# Designing a minibinder against MraZ

The target is the bacterial transcriptional regulator MraZ: MFRGPSALSLDAKGRMVMPSRFRDALSESCEGKMIVTLDFEGHCLTMHPLPDWQEIEQKLLAMPSLNPATRRLQRMLLGYATEVEMDSNGRVSLPPLLREKVKLDKKVMLVGMGKKLEIWPEDAWSESFQQWMDEGPVRAEELPESVQNLVL

The starting design is a helical minibinder of 84 residues: NRRRREHRRIIRRIRRMLAYARDMIRNAEYYDLSFIEWLLRKMLEEIIESLGDPEISEEDRREFEEFRREVLELMAEVERLANQ

Co-folded model of the target and the binder:
């Protein structure tokens, strides 16, 4: 399980140092082998341990391909998927094509999202964060009725 | 007017960000210090920008100056935590 944001910088070669709190989990679960691809909406990169990605991949491949939205989803998630490996110093090199697609710059926000990590351009994440602060706490009436009574 | 409404919106946002920062510092073992530092820097940048607005009201200026003082104090606290 990956939790919480970290403000990081990419080096000149597009590498980031994985926060220490994530390194042990990645070494134990996948020997540092991961898949990087686009987020569903293309606003950030997602990173999954290889075994977890393989489960997602099987589900995507089993989806009916006649639906145009399904084919588009497959092209985005599978077509951009790139294997990366964390090195002995905890560095991960982000593929140049993927960095360009989401407009990653030197400063990034790495966000633990449970079974996956997200990698955002810092400015894009900052804009989202400002909007969240401007809007205030989520109100129950803004949620689908099925979750409005959820106690967290 | 419009400038006053914008400064008031920023003030409300900074109050919420400060509440988060104070909570994260109180519970620092659950957070990456880099994110707490990032949050404090973002607040400071917006405060400095607002204080540089020649149309800022005296009332709002005083409030932003108090925010700046608190943000700088919290930044010093985070630095101490990072050196433990």
């Amino acid at each position: 399980m990956f939790r919480g944001p970290s403000a990081l910088s990419l080096d000149a070669k597009g590498r980031m140092v994985m926060p220490s709190r994530f390194r042990d989990a990645l070494s134990e679960s996948c020997e540092g082998k991961m898949i990087v691809t686009l987020d569903f909406e293309g606003h950030c990169l997602t990173m999954h341990p290889l075994p977890d990605w393989q489960e997602i991949e099987q589900k995507l491949l089993a989806m009916p391909s006649l639906n145009p939205a399904t084919r588009r989803l497959q092209r985005m998630l599978l077509g951009y998927a790139t294997e990366v490996e964390m090195d002995s110093n905890g560095r991960v090199s982000l593929p140049p094509l993927l960095r360009e697609k989401v407009k990653l710059d030197k400063k990034v926000m790495l966000v633990g999202m449970g079974k996956k990590l997200e990698i955002w351009p810092e400015d894009a994440w900052s804009e989202s964060f400002q909007q969240w602060m401007d809007e205030g706490p989520v109100r129950a009436e803004e949620l689908p009725e099925s979750v409005q009574n959820l106690v967290l | 007017n419009r400038r006053r409404r914008e400064h008031r919106r920023i003030i409300r946002r900074i109050r919420r960000m400060l509440a988060y920062a104070r909570d994260m510092i109180r519970n620092a073992e659950y957070y990456d210090l880099s994110f707490i530092e990032w949050l404090l820097r973002k607040m400071l940048e917006e405060i400095i920008e607002s204080l540089g607005d020649p149309e800022i009201s005296e009332e709002d200026r005083r409030e932003f100056e108090e925010f700046r003082r608190e943000v700088l104090e919290l930044m010093a606290e985070v630095e101490r935590l990072a050196n433990q």

The site on MraZ combines a helical face, carrying E122, W125, S126, F129, Q130, M133 and D134, with the strand residues P5, S6, A7 and M109 and the nearby R21. The binder's first helix lies against the stretch from F129 to D134. Its following loop meets S6 and R21, and its second helix spans both the strands and the helical face. All structures and outcomes here are computed predictions, with no assay behind them.

Each design is made from the best design so far, initially the starting sequence, and compared with it. Substitutions always refer to the binder.

1. M17V changes a methionine in the first helix that rests against target F129 and M133. The design ranks worse, and its placement on MraZ is too uncertain to assign contacts. Valine is also hydrophobic, but it is shorter and less favorable in a helix, so it may fail to fill the same space.

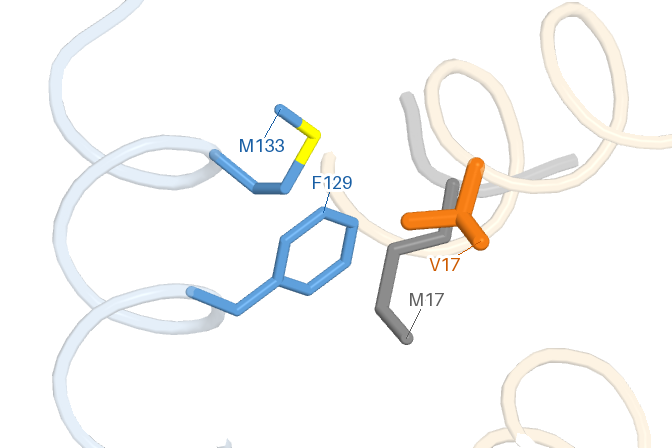
M17V beside target F129 and M133, with the old side chain in gray, the new one in orange and target residues in blue. In every panel, a dashed line is a polar contact in that particular model; a bond that most other predictions lack is treated as absent in the text.

2. R13S replaces a first-helix arginine that lies along target Q130 and M133 and forms a salt bridge with D134. The modelled interaction gets weaker, with no reliable binding geometry. Serine has neither the length nor the charge of arginine, so both the packing and the bridge are probably lost.

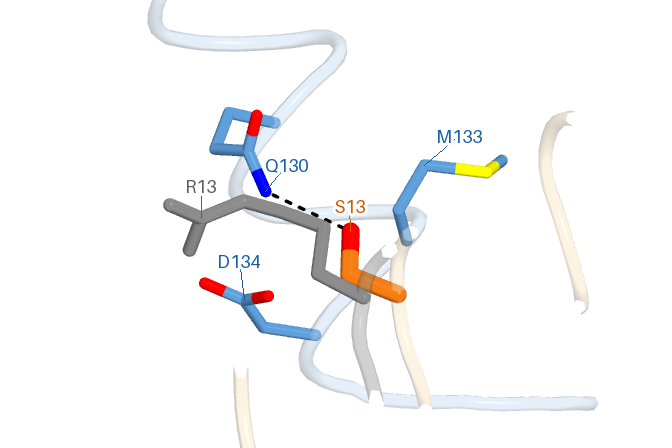
R13S with target Q130, M133 and D134.

3. E73S alters a glutamate in the third helix that has no lasting contact with MraZ. The ranking is essentially unchanged, and the substitution is not kept. Serine makes no steady contact either, which suggests that the position contributes little to the interface.

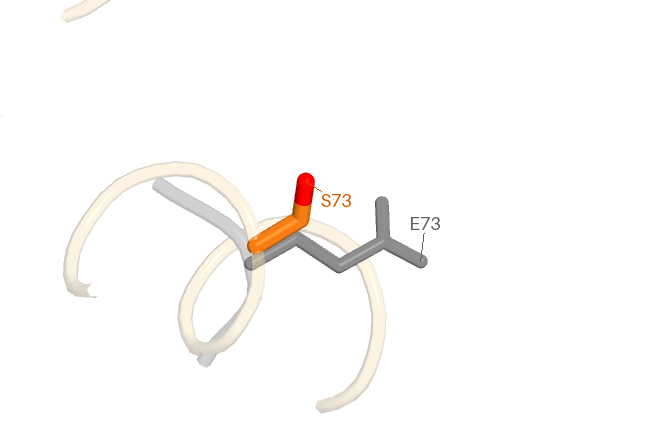
E73S, with no target residue near enough to draw.

4. R13E puts glutamate in place of the arginine that touches target Q130 and M133 and pairs with D134. This design ranks far worse and cannot be placed with confidence. The drop exceeds that for serine, plausibly because glutamate both removes the attraction to D134 and sets a repelling charge beside it.

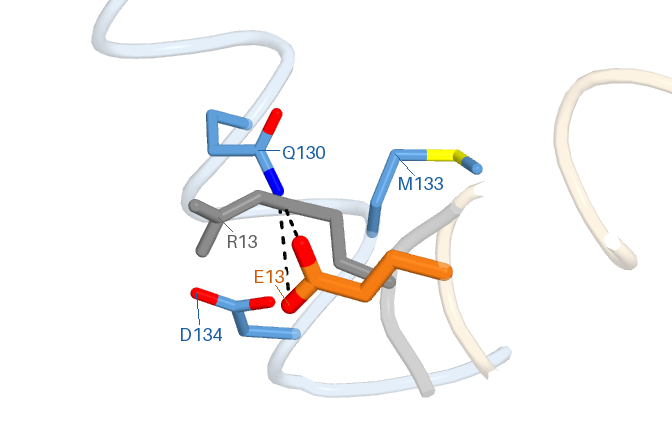
R13E alongside target Q130, M133 and D134.

5. D32P changes the loop aspartate that contacts target S6 and R21, making a hydrogen bond to the former and a salt bridge to the latter. The modelled interaction becomes much weaker, leaving no dependable picture of the complex. Proline's side chain can supply neither polar interaction, and its ring may also distort the loop leading into the second helix.

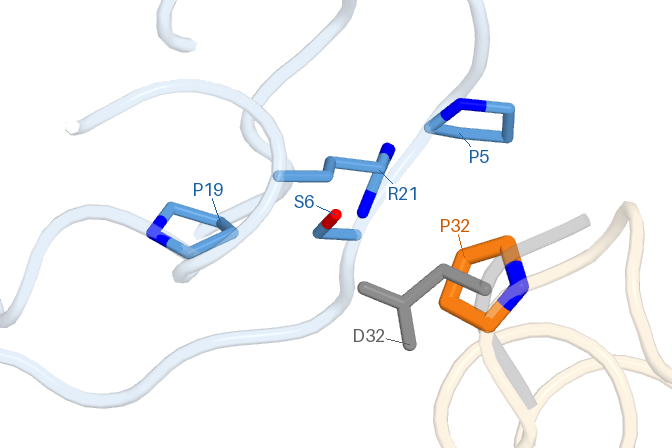
D32P among target P5, S6, P19 and R21.

6. S34W exchanges a serine early in the second helix, hydrogen-bonded to the backbone of target A7, for tryptophan. It ranks much worse, and the new contacts cannot be established. A small hydroxyl group can approach a strand backbone closely, whereas a bulky indole probably crowds it and forfeits the bond.

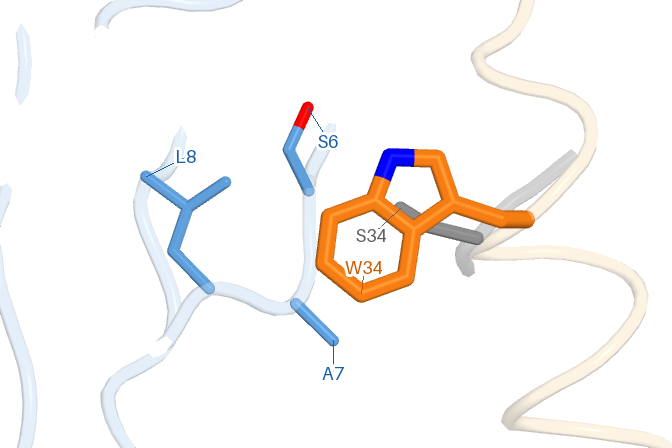
S34W next to target S6, A7 and L8.

7. Y20M replaces a first-helix tyrosine that makes no consistent contact with the target. The design ranks better and becomes the best design so far. M20 settles against target F129 and M133, the patch that binder M17 also covers, and binder S34 gains packing against A7. Flexible methionine seems to fit this hydrophobic surface in a way the rigid tyrosine ring does not.

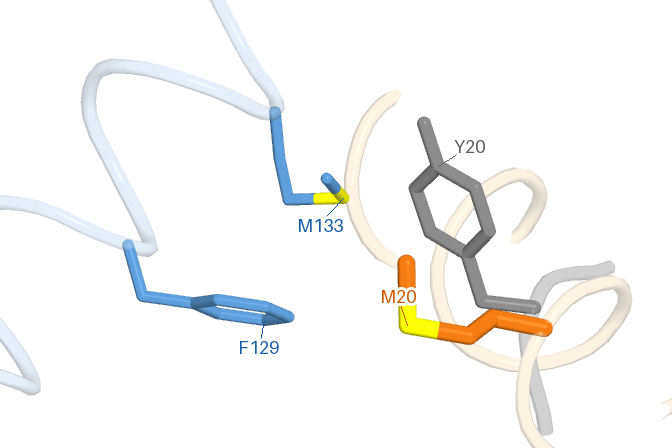
Y20M with target F129 and M133.

8. R16N, made with M20 now in place, changes a first-helix arginine that lies against target M133 and hydrogen-bonds to its backbone. The result is a weaker modelled interaction. Asparagine keeps the hydrogen bond but loses the packing, suggesting that arginine's long aliphatic stem contributes along with its polar tip.

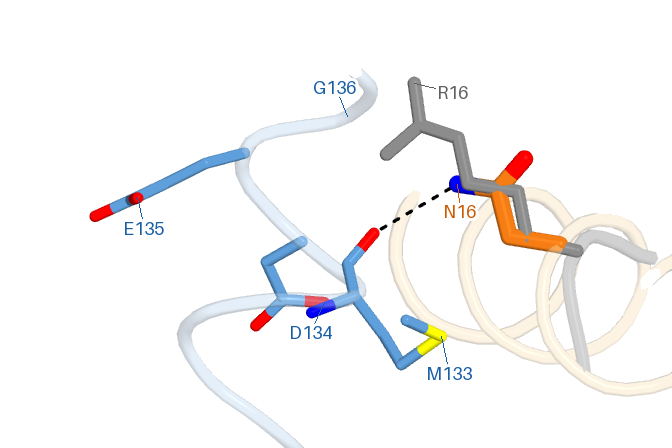
R16N near target M133, D134, E135 and G136.

9. W38T substitutes threonine for a second-helix tryptophan that touches target A7, M109, E122, W125, S126 and F129 and donates a hydrogen bond to E122. The design ranks far worse, and no trustworthy arrangement of the two proteins emerges. Threonine is probably much too small to span the strands and helix as the indole does.

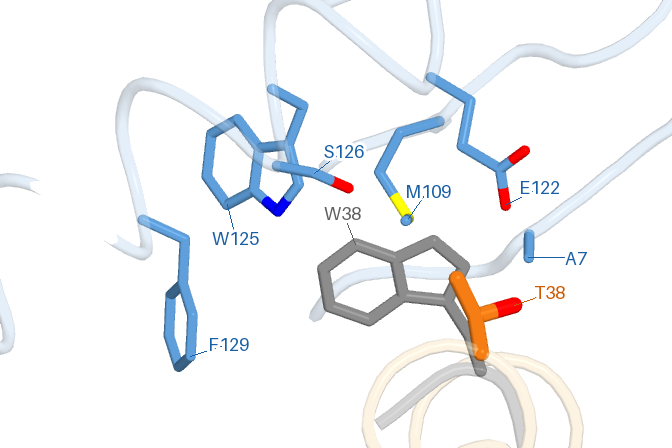
W38T amid target A7, M109, E122, W125, S126 and F129.

10. R16K swaps in lysine for the arginine that meets target M133 through packing and a backbone hydrogen bond. The ranking holds about level, so arginine stays. Lysine preserves both contacts, although binder R9 loses a salt bridge to target D134. A long, flexible chain ending in a positively charged donor appears to serve here in either form.

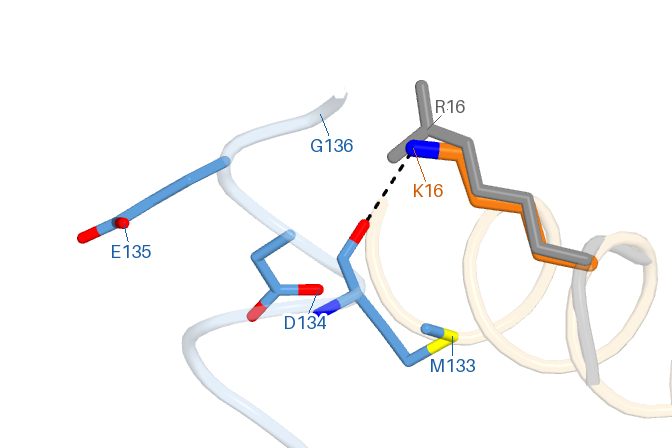
R16K with target M133, D134, E135 and G136.

11. R16V places valine at the same position, where arginine leans on target M133 and bonds to its backbone. The modelled interaction weakens. Valine only grazes M133, and its side chain cannot donate a hydrogen bond, so the likely cause is the loss of both reach and polarity.

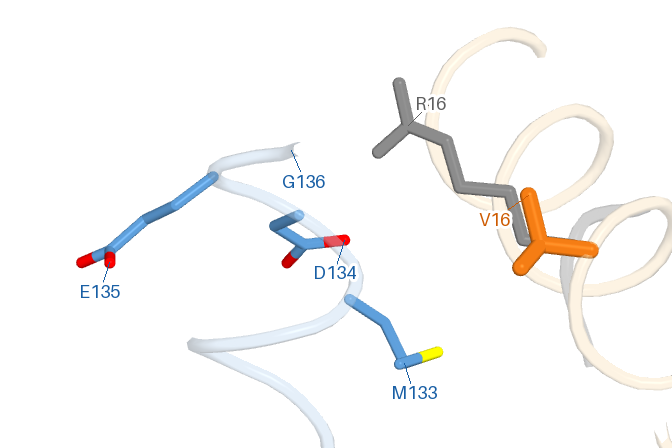
R16V beside target M133, D134, E135 and G136.

12. R4E reverses a charge near the start of the first helix, where arginine has no stable target contact. The design ranks about the same and is not carried forward. Glutamate finds no partner either. The contrast with R13E suggests that the cost of a charge reversal depends on what the side chain faces.

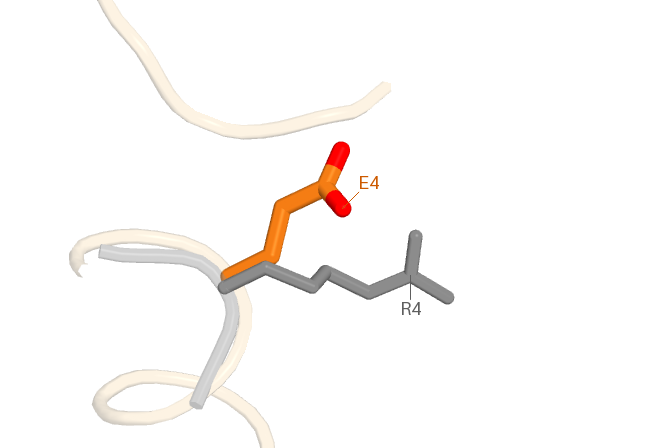
R4E, with no target residue within drawing distance.

13. W38Q/K42H changes two residues in the second helix. W38 sits among target A7, M109, E122, W125, S126 and F129, with a hydrogen bond to E122, while K42 just brushes S126. Together the substitutions make the modelled interaction far weaker, and the binder's position becomes uncertain. Loss of the tryptophan is a plausible cause, given W38T, but the histidine's share cannot be separated.

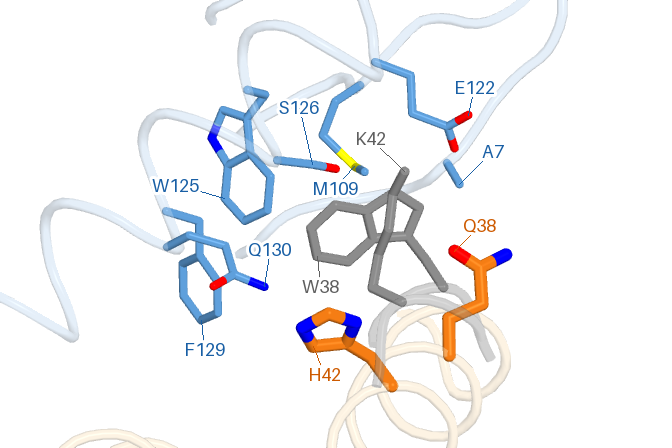
W38Q/K42H with target A7, M109, E122, W125, S126, F129 and Q130.

14. E73S is now made in the design carrying M20, where the third-helix glutamate still has no regular target partner. There is no appreciable change in rank, and glutamate is retained. Serine again stays out of the interface, consistent with a position that matters little in either background.

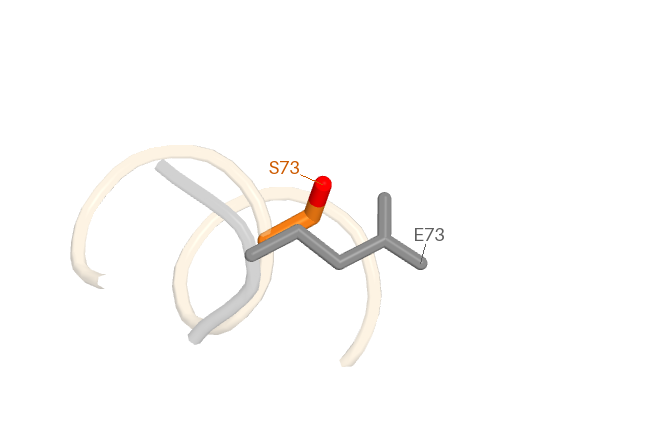
E73S, with no target residue close enough to show.

15. R16Y introduces tyrosine where arginine packs against target M133 and donates a hydrogen bond to its backbone. This one ranks worse. Tyrosine keeps the packing but loses the bond, the reverse of asparagine. Taken together, the substitutions at position 16 suggest that both contacts count in this background, since only lysine retains both and only lysine matches arginine. Their shared positive charge may also help near the target's acidic D134 and E135.

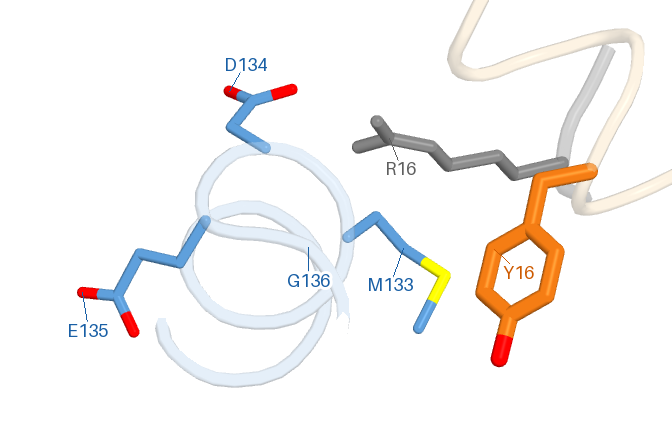
R16Y alongside target M133, D134, E135 and G136.

16. F35Y/E46N alters two second-helix residues: F35 rests on target P5 and M109, and E46 has no persistent contact. The modelled interaction gets stronger, and both substitutions join M20 in the best design so far. Y35 keeps the ring's packing and adds a hydrogen bond to target W125, while N46 forms one to Q130. Elsewhere, binder R13 gains a hydrogen bond to Q130 but loses its packing against D134, and binder K42 gains a salt bridge to E122. The added polar contacts probably explain the gain, though neither substitution is tested alone.

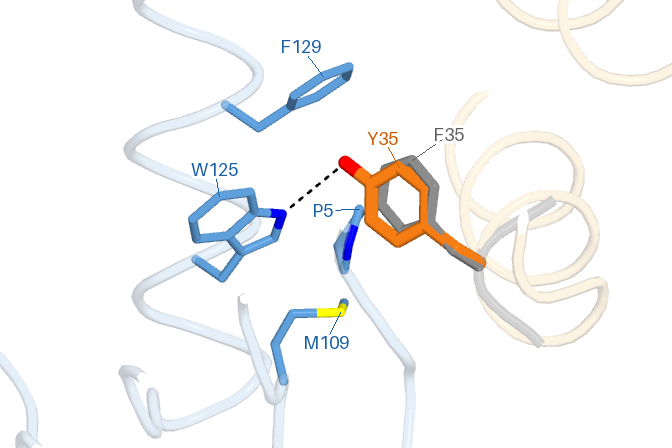
F35Y with target P5, M109, W125 and F129.

17. E49K reverses the charge of a second-helix glutamate that has no sustained contact with MraZ. The design ranks worse, so E49 remains. Lysine makes no steady contact either, and the contacts therefore do not explain the result.

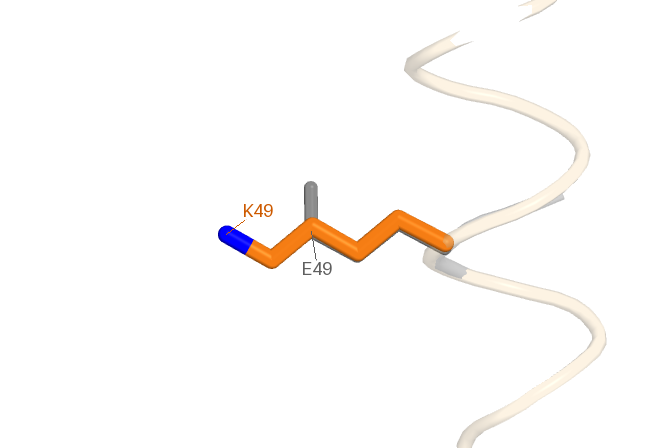
E49K, with no target residue near enough to appear.

18. K42L replaces the second-helix lysine that now forms a salt bridge with target E122 and lies against S126. It ranks better, and the substitution is kept. Leucine packs against target S126 and Q130. Binder W38 also shifts its hydrogen bond from E122 to S126 and loses its contact with A7. A compact nonpolar side chain may fit this stretch of the target helix well enough to outweigh the lost salt bridge, possibly helped by the adjustment of W38.

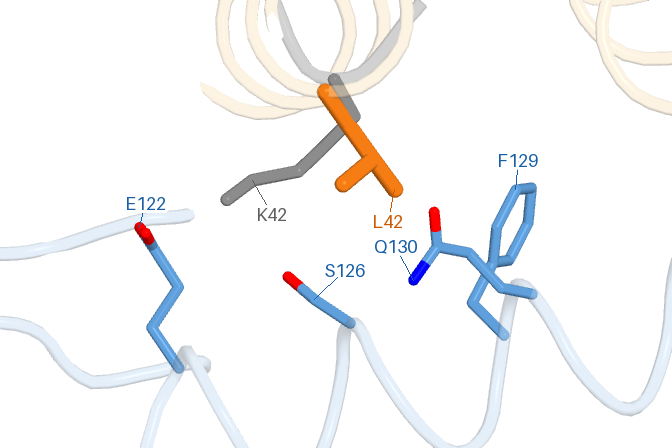
K42L beside target E122, S126, F129 and Q130.

The best design overall carries Y20M/F35Y/K42L/E46N, ranks far better than the start and has a confidently predicted interface. Its sequence is: NRRRREHRRIIRRIRRMLAMARDMIRNAEYYDLSYIEWLLRLMLENIIESLGDPEISEEDRREFEEFRREVLELMAEVERLANQ

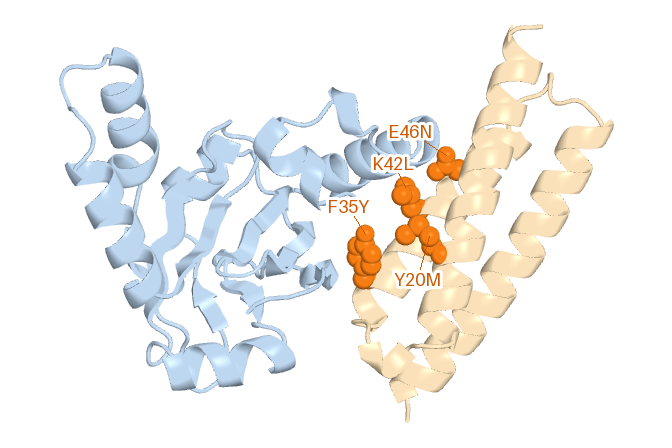
The whole final complex, with the target in pale blue, the binder in pale orange and the side chains that differ from the start as orange spheres.

Against MraZ, the predictions favor a binder that covers the hydrophobic center of the site with side chains large enough to reach it. Methionines at binder positions 17 and 20 lie on target F129 and M133, with binder L39 also touching F129. Tryptophan at 38 spans target M109 and the helical face, and leucine at 42 is preferred to lysine beside target S126 and Q130. Tyrosine at 35 and asparagine at 46, favored as a pair, add hydrogen bonds to target W125 and Q130.

Around that center, the predictions favor closely matched polar groups: arginine at 13 for target D134, aspartate at 32 for target S6 and R21, and a small serine at 34 for the backbone of target A7. Position 16 suits arginine or lysine, which can reach the backbone of target M133, although in the final design R16 keeps only the hydrogen bond there. Binder R9 and R41 form further salt bridges with target D134 and E122, but no substitution tests them.

The changes to avoid, judging by the largest predicted losses, are a negative charge at 13, proline at 32, a bulky ring at 34 and a smaller polar residue in place of W38. Serine at 13, valine at 17, lysine at 49, and asparagine, valine or tyrosine at 16 are also disfavored.